Nanobody variants against 7,8-dihydroneopterin aldolase

The target was 7,8-dihydroneopterin aldolase from vascular plants: MSDPNGDKLILRGMIFHGYHGVYDEEKKLGQKFLVDADVWTDLSKACNSDNIEDSISYGAIYRIVKAVVEGPPFSLLEAVAASIAKGVFERFPSATSIRVRVGKPHVAVKGSVDYLGVEIFRRNPSSNKEI

The starting nanobody, numbered sequentially along its chain, was: EVQLVESGGGLVQPGGSLRLSCAASGFDFLLAWMSWVRQAPGKGLEWVATISAFGGKEYYVDSVKGRFTISRDNAKKSLYLQMNSLRAEDTAVYYCARVKLGSSYWIPELEFDHRGQGTLVTVSS

The predicted pose of the binder on its target:
Amino acid sequence: MSDPNGDKLILRGMIFHGYHGVYDEEKKLGQKFLVDADVWTDLSKACNSDNIEDSISYGAIYRIVKAVVEGPPFSLLEAVAASIAKGVFERFPSATSIRVRVGKPHVAVKGSVDYLGVEIFRRNPSSNKEI
Amino acid sequence: EVQLVESGGGLVQPGGSLRLSCAASGFDFLLAWMSWVRQAPGKGLEWVATISAFGGKEYYVDSVKGRFTISRDNAKKSLYLQMNSLRAEDTAVYYCARVKLGSSYWIPELEFDHRGQGTLVTVSS
């Protein structure tokens, strides 16, 4: 895991309708998916310049998450989360790592749960040469 | 301004191969679903292949499965169609197209909001 105290962008409470899952009801009716993301990157230049070009746009991260959750269905939340991470790193080589949480507030699992989800952490492959 | 510029068409013998390219600009290519469509002389448009945003899923019309491969290079904002084992019925103008937003995201729908000028592929002995 990257330094938990390092500079990062925080997106919380992103909600989109998607069709991910293994059950027929999930594939046909869909459900809401909740996404949180932390994206680590060096923000020191943006802190001084006050220039959006020296940072990573929240709107761009939001659109990547939306495209994945509303896109072709995966069977597993792990795959959804991994696809989000991949998209962020392809768009923003300057991102050093990401944490993505994907959850279902109304699950298709027999039994009573309020929330099911996964959380993954990924380092950007293009930043593996840090000293 | 959205621009899609196709290249790579030409005259080829039956059984031959060609690789089509499409240079994209003026939109967020990474997040776009992209397709190839074609128009044979005197015919309407026919959908050929679609590739999802990021490049994870590929869809083909039955007549080209196993012969054609759609791909994308997100860093170069380029779409490709590798065409192998070409047949006379593949003769057409091939267009690079962007899938219209608002279509069903998990089932390909064949509505397009932009397409290029096309590149001619002629398969003839």
């Amino acid at each position: 895991m990257s330094d938990p105290n390092g500079d990062k962008l925080i997106l919380r409470g992103m909600i989109f309708h998607g069709y991910h899952g293994v059950y027929d009801e999930e594939k046909k009716l869909g459900q809401k998916f909740l996404v949180d993301a932390d994206v680590w990157t060096d923000l020191s230049k943006a802190c001084n310049s006050d220039n959006i070009e020296d940072s990573i746009s929240y709107g761009a991260i939001y659109r990547i998450v939306k495209a994945v959750v509303e896109g072709p269905p995966f069977s597993l939340l792990e795959a959804v989360a991994a696809s989000i991470a991949k998209g962020v790193f392809e768009r923003f080589p300057s991102a050093t790592s990401i944490r993505v949480r994907v959850g279902k507030p109304h699950v298709a699992v027999k039994g009573s749960v309020d929330y099911l989800g996964v959380e993954i952490f990924r380092r950007n492959p293009s930043s593996n040469k840090e000293i | 301004e959205v621009q899609l510029v196709e290249s790579g068409g030409g005259l080829v013998q039956p059984g031959g191969s060609l690789r089509l390219s499409c240079a994209a600009s003026g939109f967020d290519f990474l997040l776009a679903w992209m397709s190839w469509v074609r128009q044979a002389p005197g015919k309407g448009l026919e959908w050929v292949a679609t590739i999802s945003a990021f490049g994870g899923k590929e869809y083909y019309v039955d007549s080209v499965k196993g012969r054609f491969t759609i791909s994308r290079d997100n860093a170069k904002k380029s779409l490709y169609l590798q065409m192998n084992s070409l047949r006379a019925e593949d003769t057409a103008v091939y267009y690079c197209a962007r899938v219209k937003l608002g279509s069903s995201y998990w089932i390909p729908e064949l509505e397009f909001d932009h397409r290029g000028q096309g590149t001619l592929v002629t398969v003839s002995s």

All structures were predicted, and effects on binding were inferred from how the modelled interfaces scored, with nothing measured.

The first candidate, Asp28Tyr in the binder's CDR1, scored below the starting design, which remained the incumbent. The aspartate had formed a salt bridge with the target's Arg91, and with tyrosine the complex could not be modelled reliably. A neutral ring was probably a poor substitute for a negative charge facing arginine.

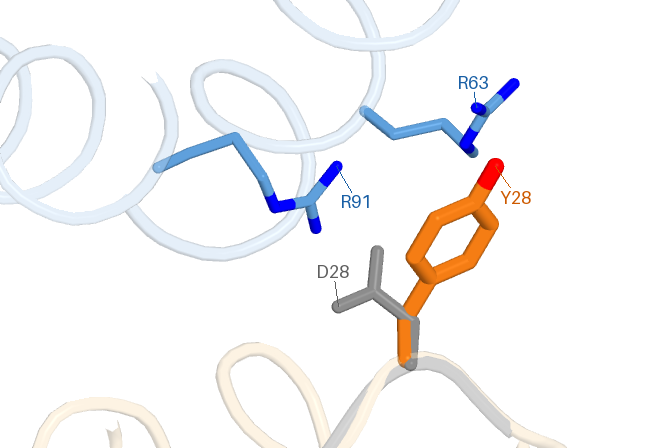
Asp28Tyr is overlaid on the earlier pose, with the old side chain gray, the new one orange, and target residues Arg63 and Arg91 blue. Here and below, any dashes link polar atoms that lie close in one sampled model; the text counts only contacts that most of the models share.

Trp106His, in CDR3, scored about level with the incumbent and was not kept. Neither ring touched the target consistently, which may be why the exchange mattered so little.

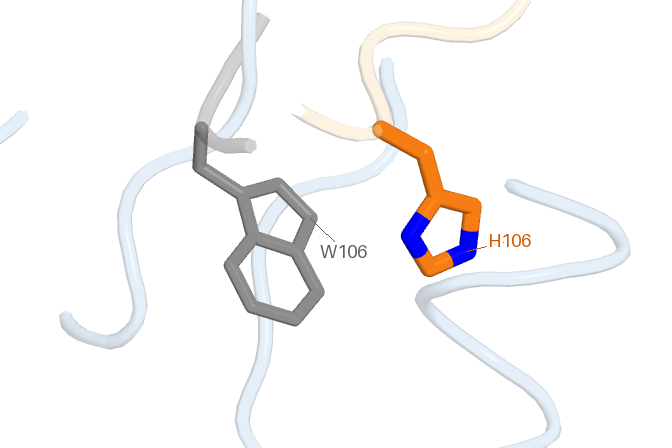
Trp106His is shown with the old binder overlaid on the new pose and no target residue near enough to draw.

Ser103Thr, also in CDR3, scored above the incumbent and replaced it. Serine had made no stable contact, and threonine only grazed the target's Tyr19, but the binder's Trp106 now rested against target Lys27. The branched side chain may have helped indirectly, by restricting the loop's shape.

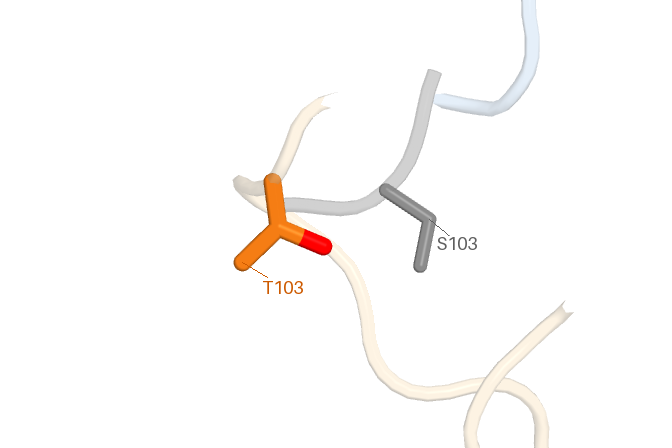
Ser103Thr is shown with the old binder overlaid on the new pose and no target residue within drawing range.

Next door, Ser104Pro scored far above the incumbent and was carried forward with Thr103. Serine had lain against the target's Tyr19 and hydrogen-bonded to the backbone of Lys27; proline kept only the Tyr19 contact. The binder's Trp106 moved from target Lys27 to Pro73, while its Tyr105 left target Pro72 and Pro73. Since contacts were lost along the way, the benefit plausibly came from proline fixing the backbone in a useful shape.

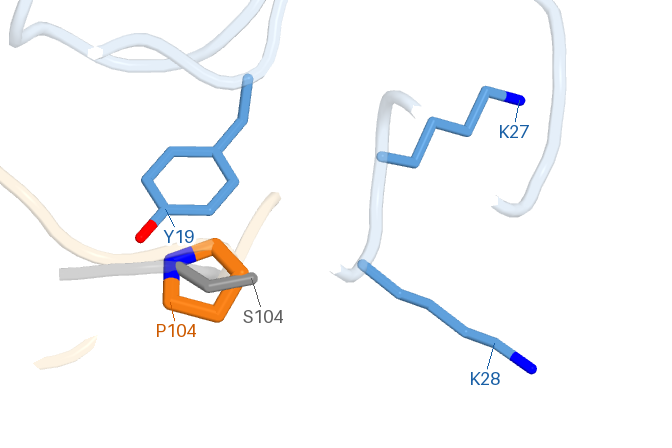
Ser104Pro appears with target residues Tyr19, Lys27 and Lys28.

Back in CDR1, Asp28Leu scored far below the incumbent. Leucine could not supply the salt bridge to the target's Arg91, and no dependable binding arrangement emerged. As with tyrosine, the missing charge was the likely cause.

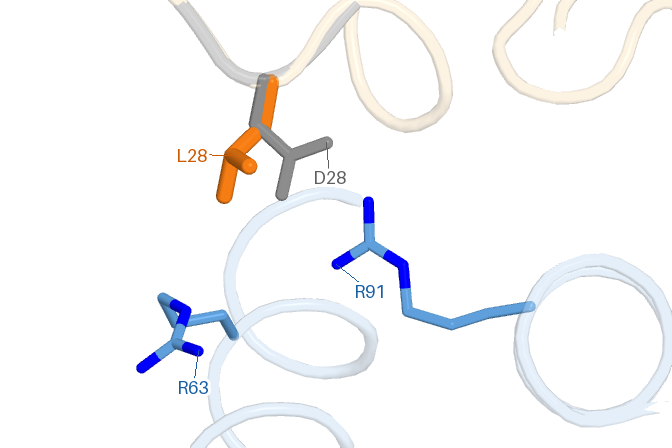
Asp28Leu is overlaid on the earlier pose beside target Arg63 and Arg91.

With Phe54Tyr in CDR2, the score fell far below the incumbent's. Phenylalanine had nestled among the target's helical residues Ile64, Val68, Ser83, Lys86 and Gly87, whereas tyrosine left the binder's placement uncertain. This snug, partly hydrophobic site may have lacked the room or the hydrogen-bond partner for an added hydroxyl.

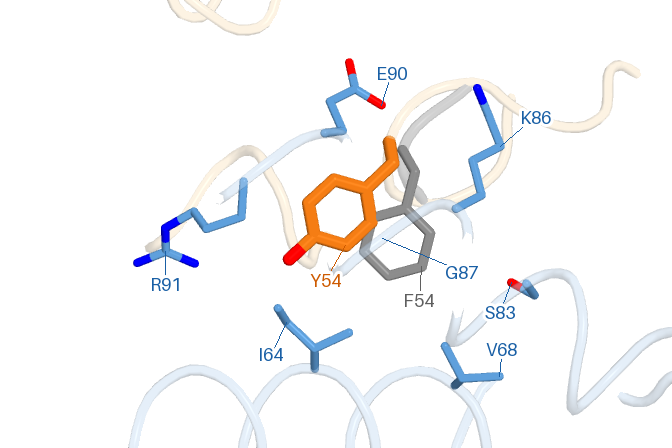
Phe54Tyr is shown among target residues including Ile64, Val68, Ser83, Lys86 and Gly87.

Pro104Gly in CDR3 also scored far below the incumbent. Proline's packing against the target's Tyr19 dwindled to a faint touch, although the binder's Tyr105 picked up target Gly71 and Pro72. Glycine has the most flexible backbone of any residue, so the result fitted the idea that this loop benefited from stiffness.

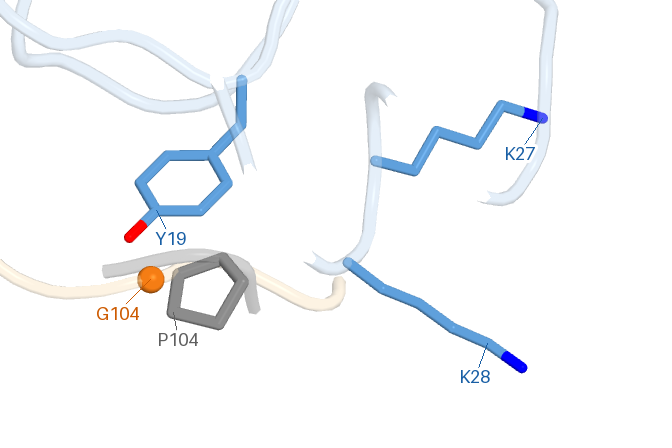
Pro104Gly appears beside target Tyr19, Lys27 and Lys28.

The candidate carrying Leu31Val in CDR1 scored below the incumbent. Leucine had spanned Arg63, Ile64 and Ala67 on a target helix, and the shorter valine reached only Ile64 and Ala67. The binder's Phe54 also lost target Lys86. A new salt bridge from binder Asp28 to target Arg63 apparently did not make up for the reduced packing.

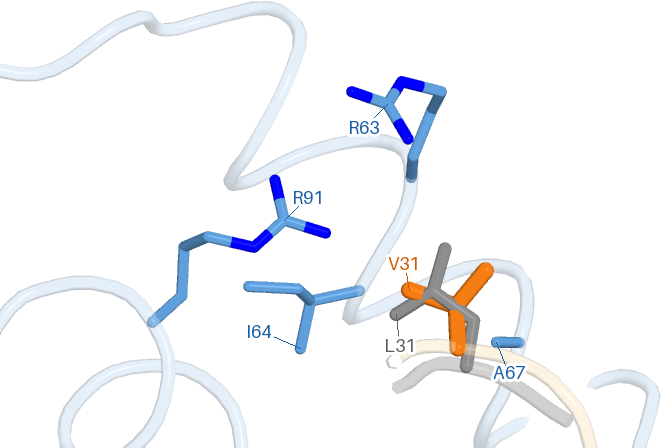
Leu31Val is shown with target Arg63, Ile64, Ala67 and Arg91.

A larger residue at the same position, Leu31Phe, likewise scored below the incumbent. The ring kept all of leucine's partners, but the neighbouring binder residue Leu30 lost its contact with target Glu90. Taken with valine, this suggested that leucine's size and shape suited the site, and that being hydrophobic was not enough.

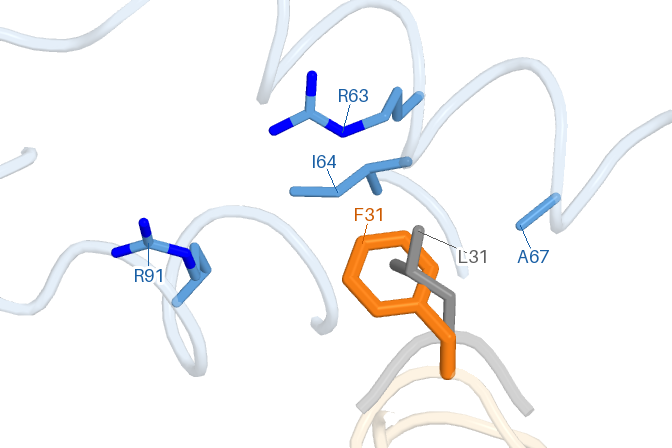
Leu31Phe is shown with target Arg63, Ile64, Ala67 and Arg91.

Gly102Arg, in CDR3, sent the score far below the incumbent's. Glycine had made a backbone-to-backbone hydrogen bond with the target's Glu70, and the arginine variant could not be placed with confidence. Arginine might seem a natural partner for glutamate, but such a close approach of backbones probably depended on glycine's small size or its unusual backbone angles.

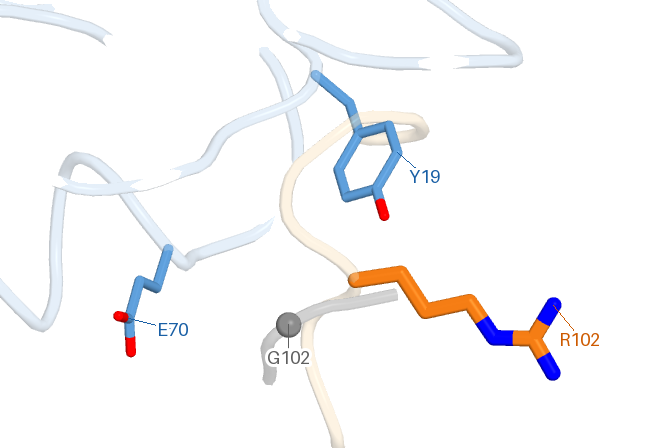
Gly102Arg is overlaid on the earlier pose near target Tyr19 and Glu70.

In CDR1, Leu30Val scored far below the incumbent. Leucine had leaned against the target's Glu90 and Arg91, while valine merely brushed Arg91. These charged residues have hydrocarbon stems that offer a packing surface, and valine seemed too short to use it.

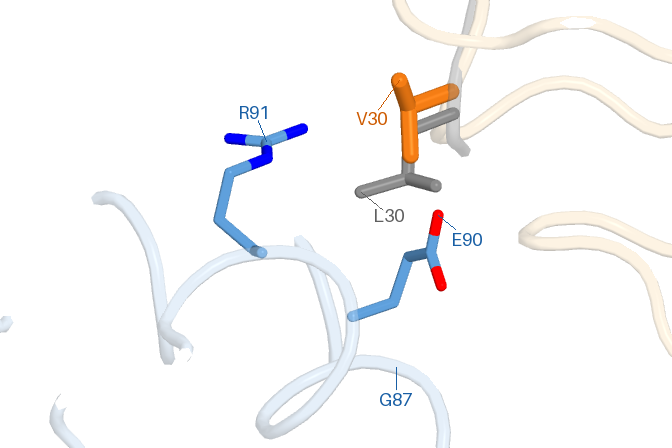
Leu30Val appears with target Gly87, Glu90 and Arg91.

Another CDR1 change, Trp33Leu, came in below the incumbent. Tryptophan had covered Pro72 and Phe74 in a target loop, and leucine retained only Pro72. The binder also lost the contact from Phe54 to target Lys86 and the hydrogen bond from Gly102 to target Glu70. The broad ring may therefore have helped to seat the other binder loops.

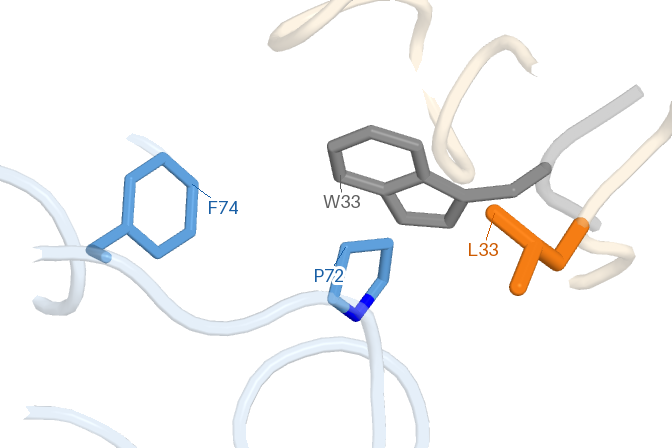
Trp33Leu is shown beside target Pro72 and Phe74.

Asp28Tyr, now on the background of Thr103 and Pro104, scored far below the incumbent. Once again the salt bridge to target Arg91 was removed and the predicted complex became unreliable. The changes in CDR3 evidently had not made the aspartate dispensable.

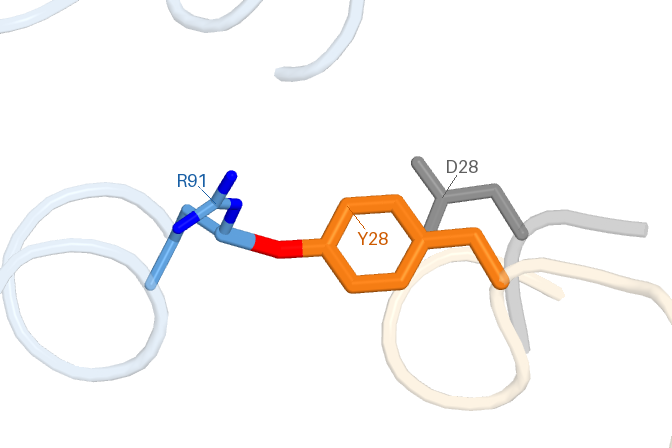
Asp28Tyr appears next to target Arg91.

Pro104Met, in CDR3, landed far below the incumbent. Methionine kept proline's contact with target Tyr19 and reached Lys28 as well, and the binder's Trp106 regained target Lys27. However, binder Gly102 lost its backbone hydrogen bond to target Glu70. The extra packing apparently could not replace proline's hold on the loop's shape.

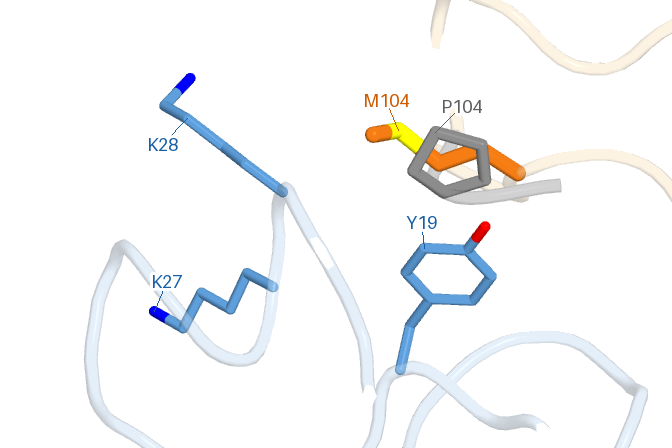
Pro104Met is shown with target Tyr19, Lys27 and Lys28.

Leu30Tyr, in CDR1, scored above the incumbent and took its place. Tyrosine kept leucine's contact with target Arg91 and exchanged Glu90 for Ile64. Around it, the backbone of binder Gly55 gained a hydrogen bond to target Glu90 as the framework's Asn74 lost its own, and binder Leu101 settled against target Glu70. The binder's Asp28 gave up its salt bridge with Arg91 and in this model paired with the target's Arg63. Greater reach would explain the order of tyrosine, leucine and valine at this position, although the surrounding rearrangement may have contributed too.

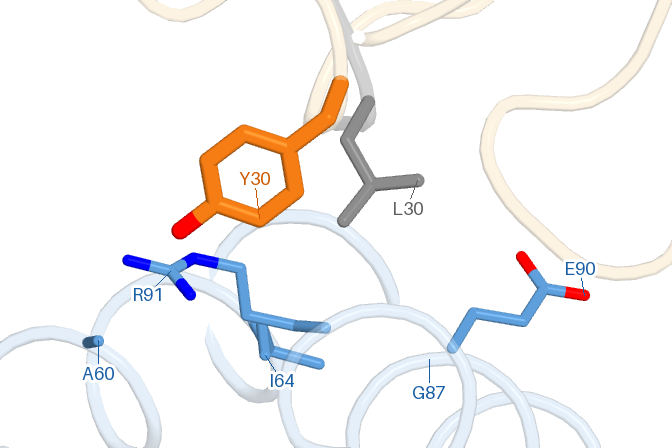
Leu30Tyr appears with target Ala60, Ile64, Gly87, Glu90 and Arg91.

The best candidate overall, Leu30Tyr + Ser103Thr + Ser104Pro, scored far above the starting design and had a confidently predicted interface. Its sequence was: EVQLVESGGGLVQPGGSLRLSCAASGFDFYLAWMSWVRQAPGKGLEWVATISAFGGKEYYVDSVKGRFTISRDNAKKSLYLQMNSLRAEDTAVYYCARVKLGTPYWIPELEFDHRGQGTLVTVSS

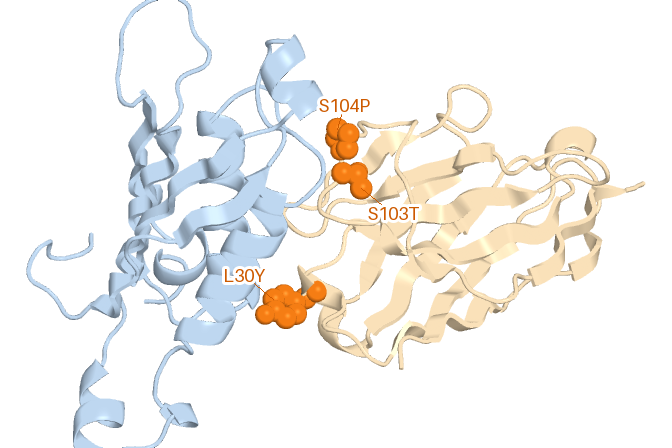
The final complex shows the target in pale blue and the binder in pale orange, with the side chains changed from the start as orange spheres.

Against this target's helices, the predictions favored a binder with a negative charge at position 28 to meet an arginine, a long aromatic side chain at 30, a medium-sized aliphatic one at 31, and a ring without a hydroxyl at 54. Around the target's loops, they favored a broad tryptophan at 33 over Pro72, glycine at 102 for the backbone bond to Glu70, and threonine at 103 followed by a rigid proline at 104 beside Tyr19. They argued against neutral replacements at 28, shorter side chains at 30 or 33, resizing 31, adding a hydroxyl at 54, a bulky residue at 102, and anything that loosened the backbone at 104.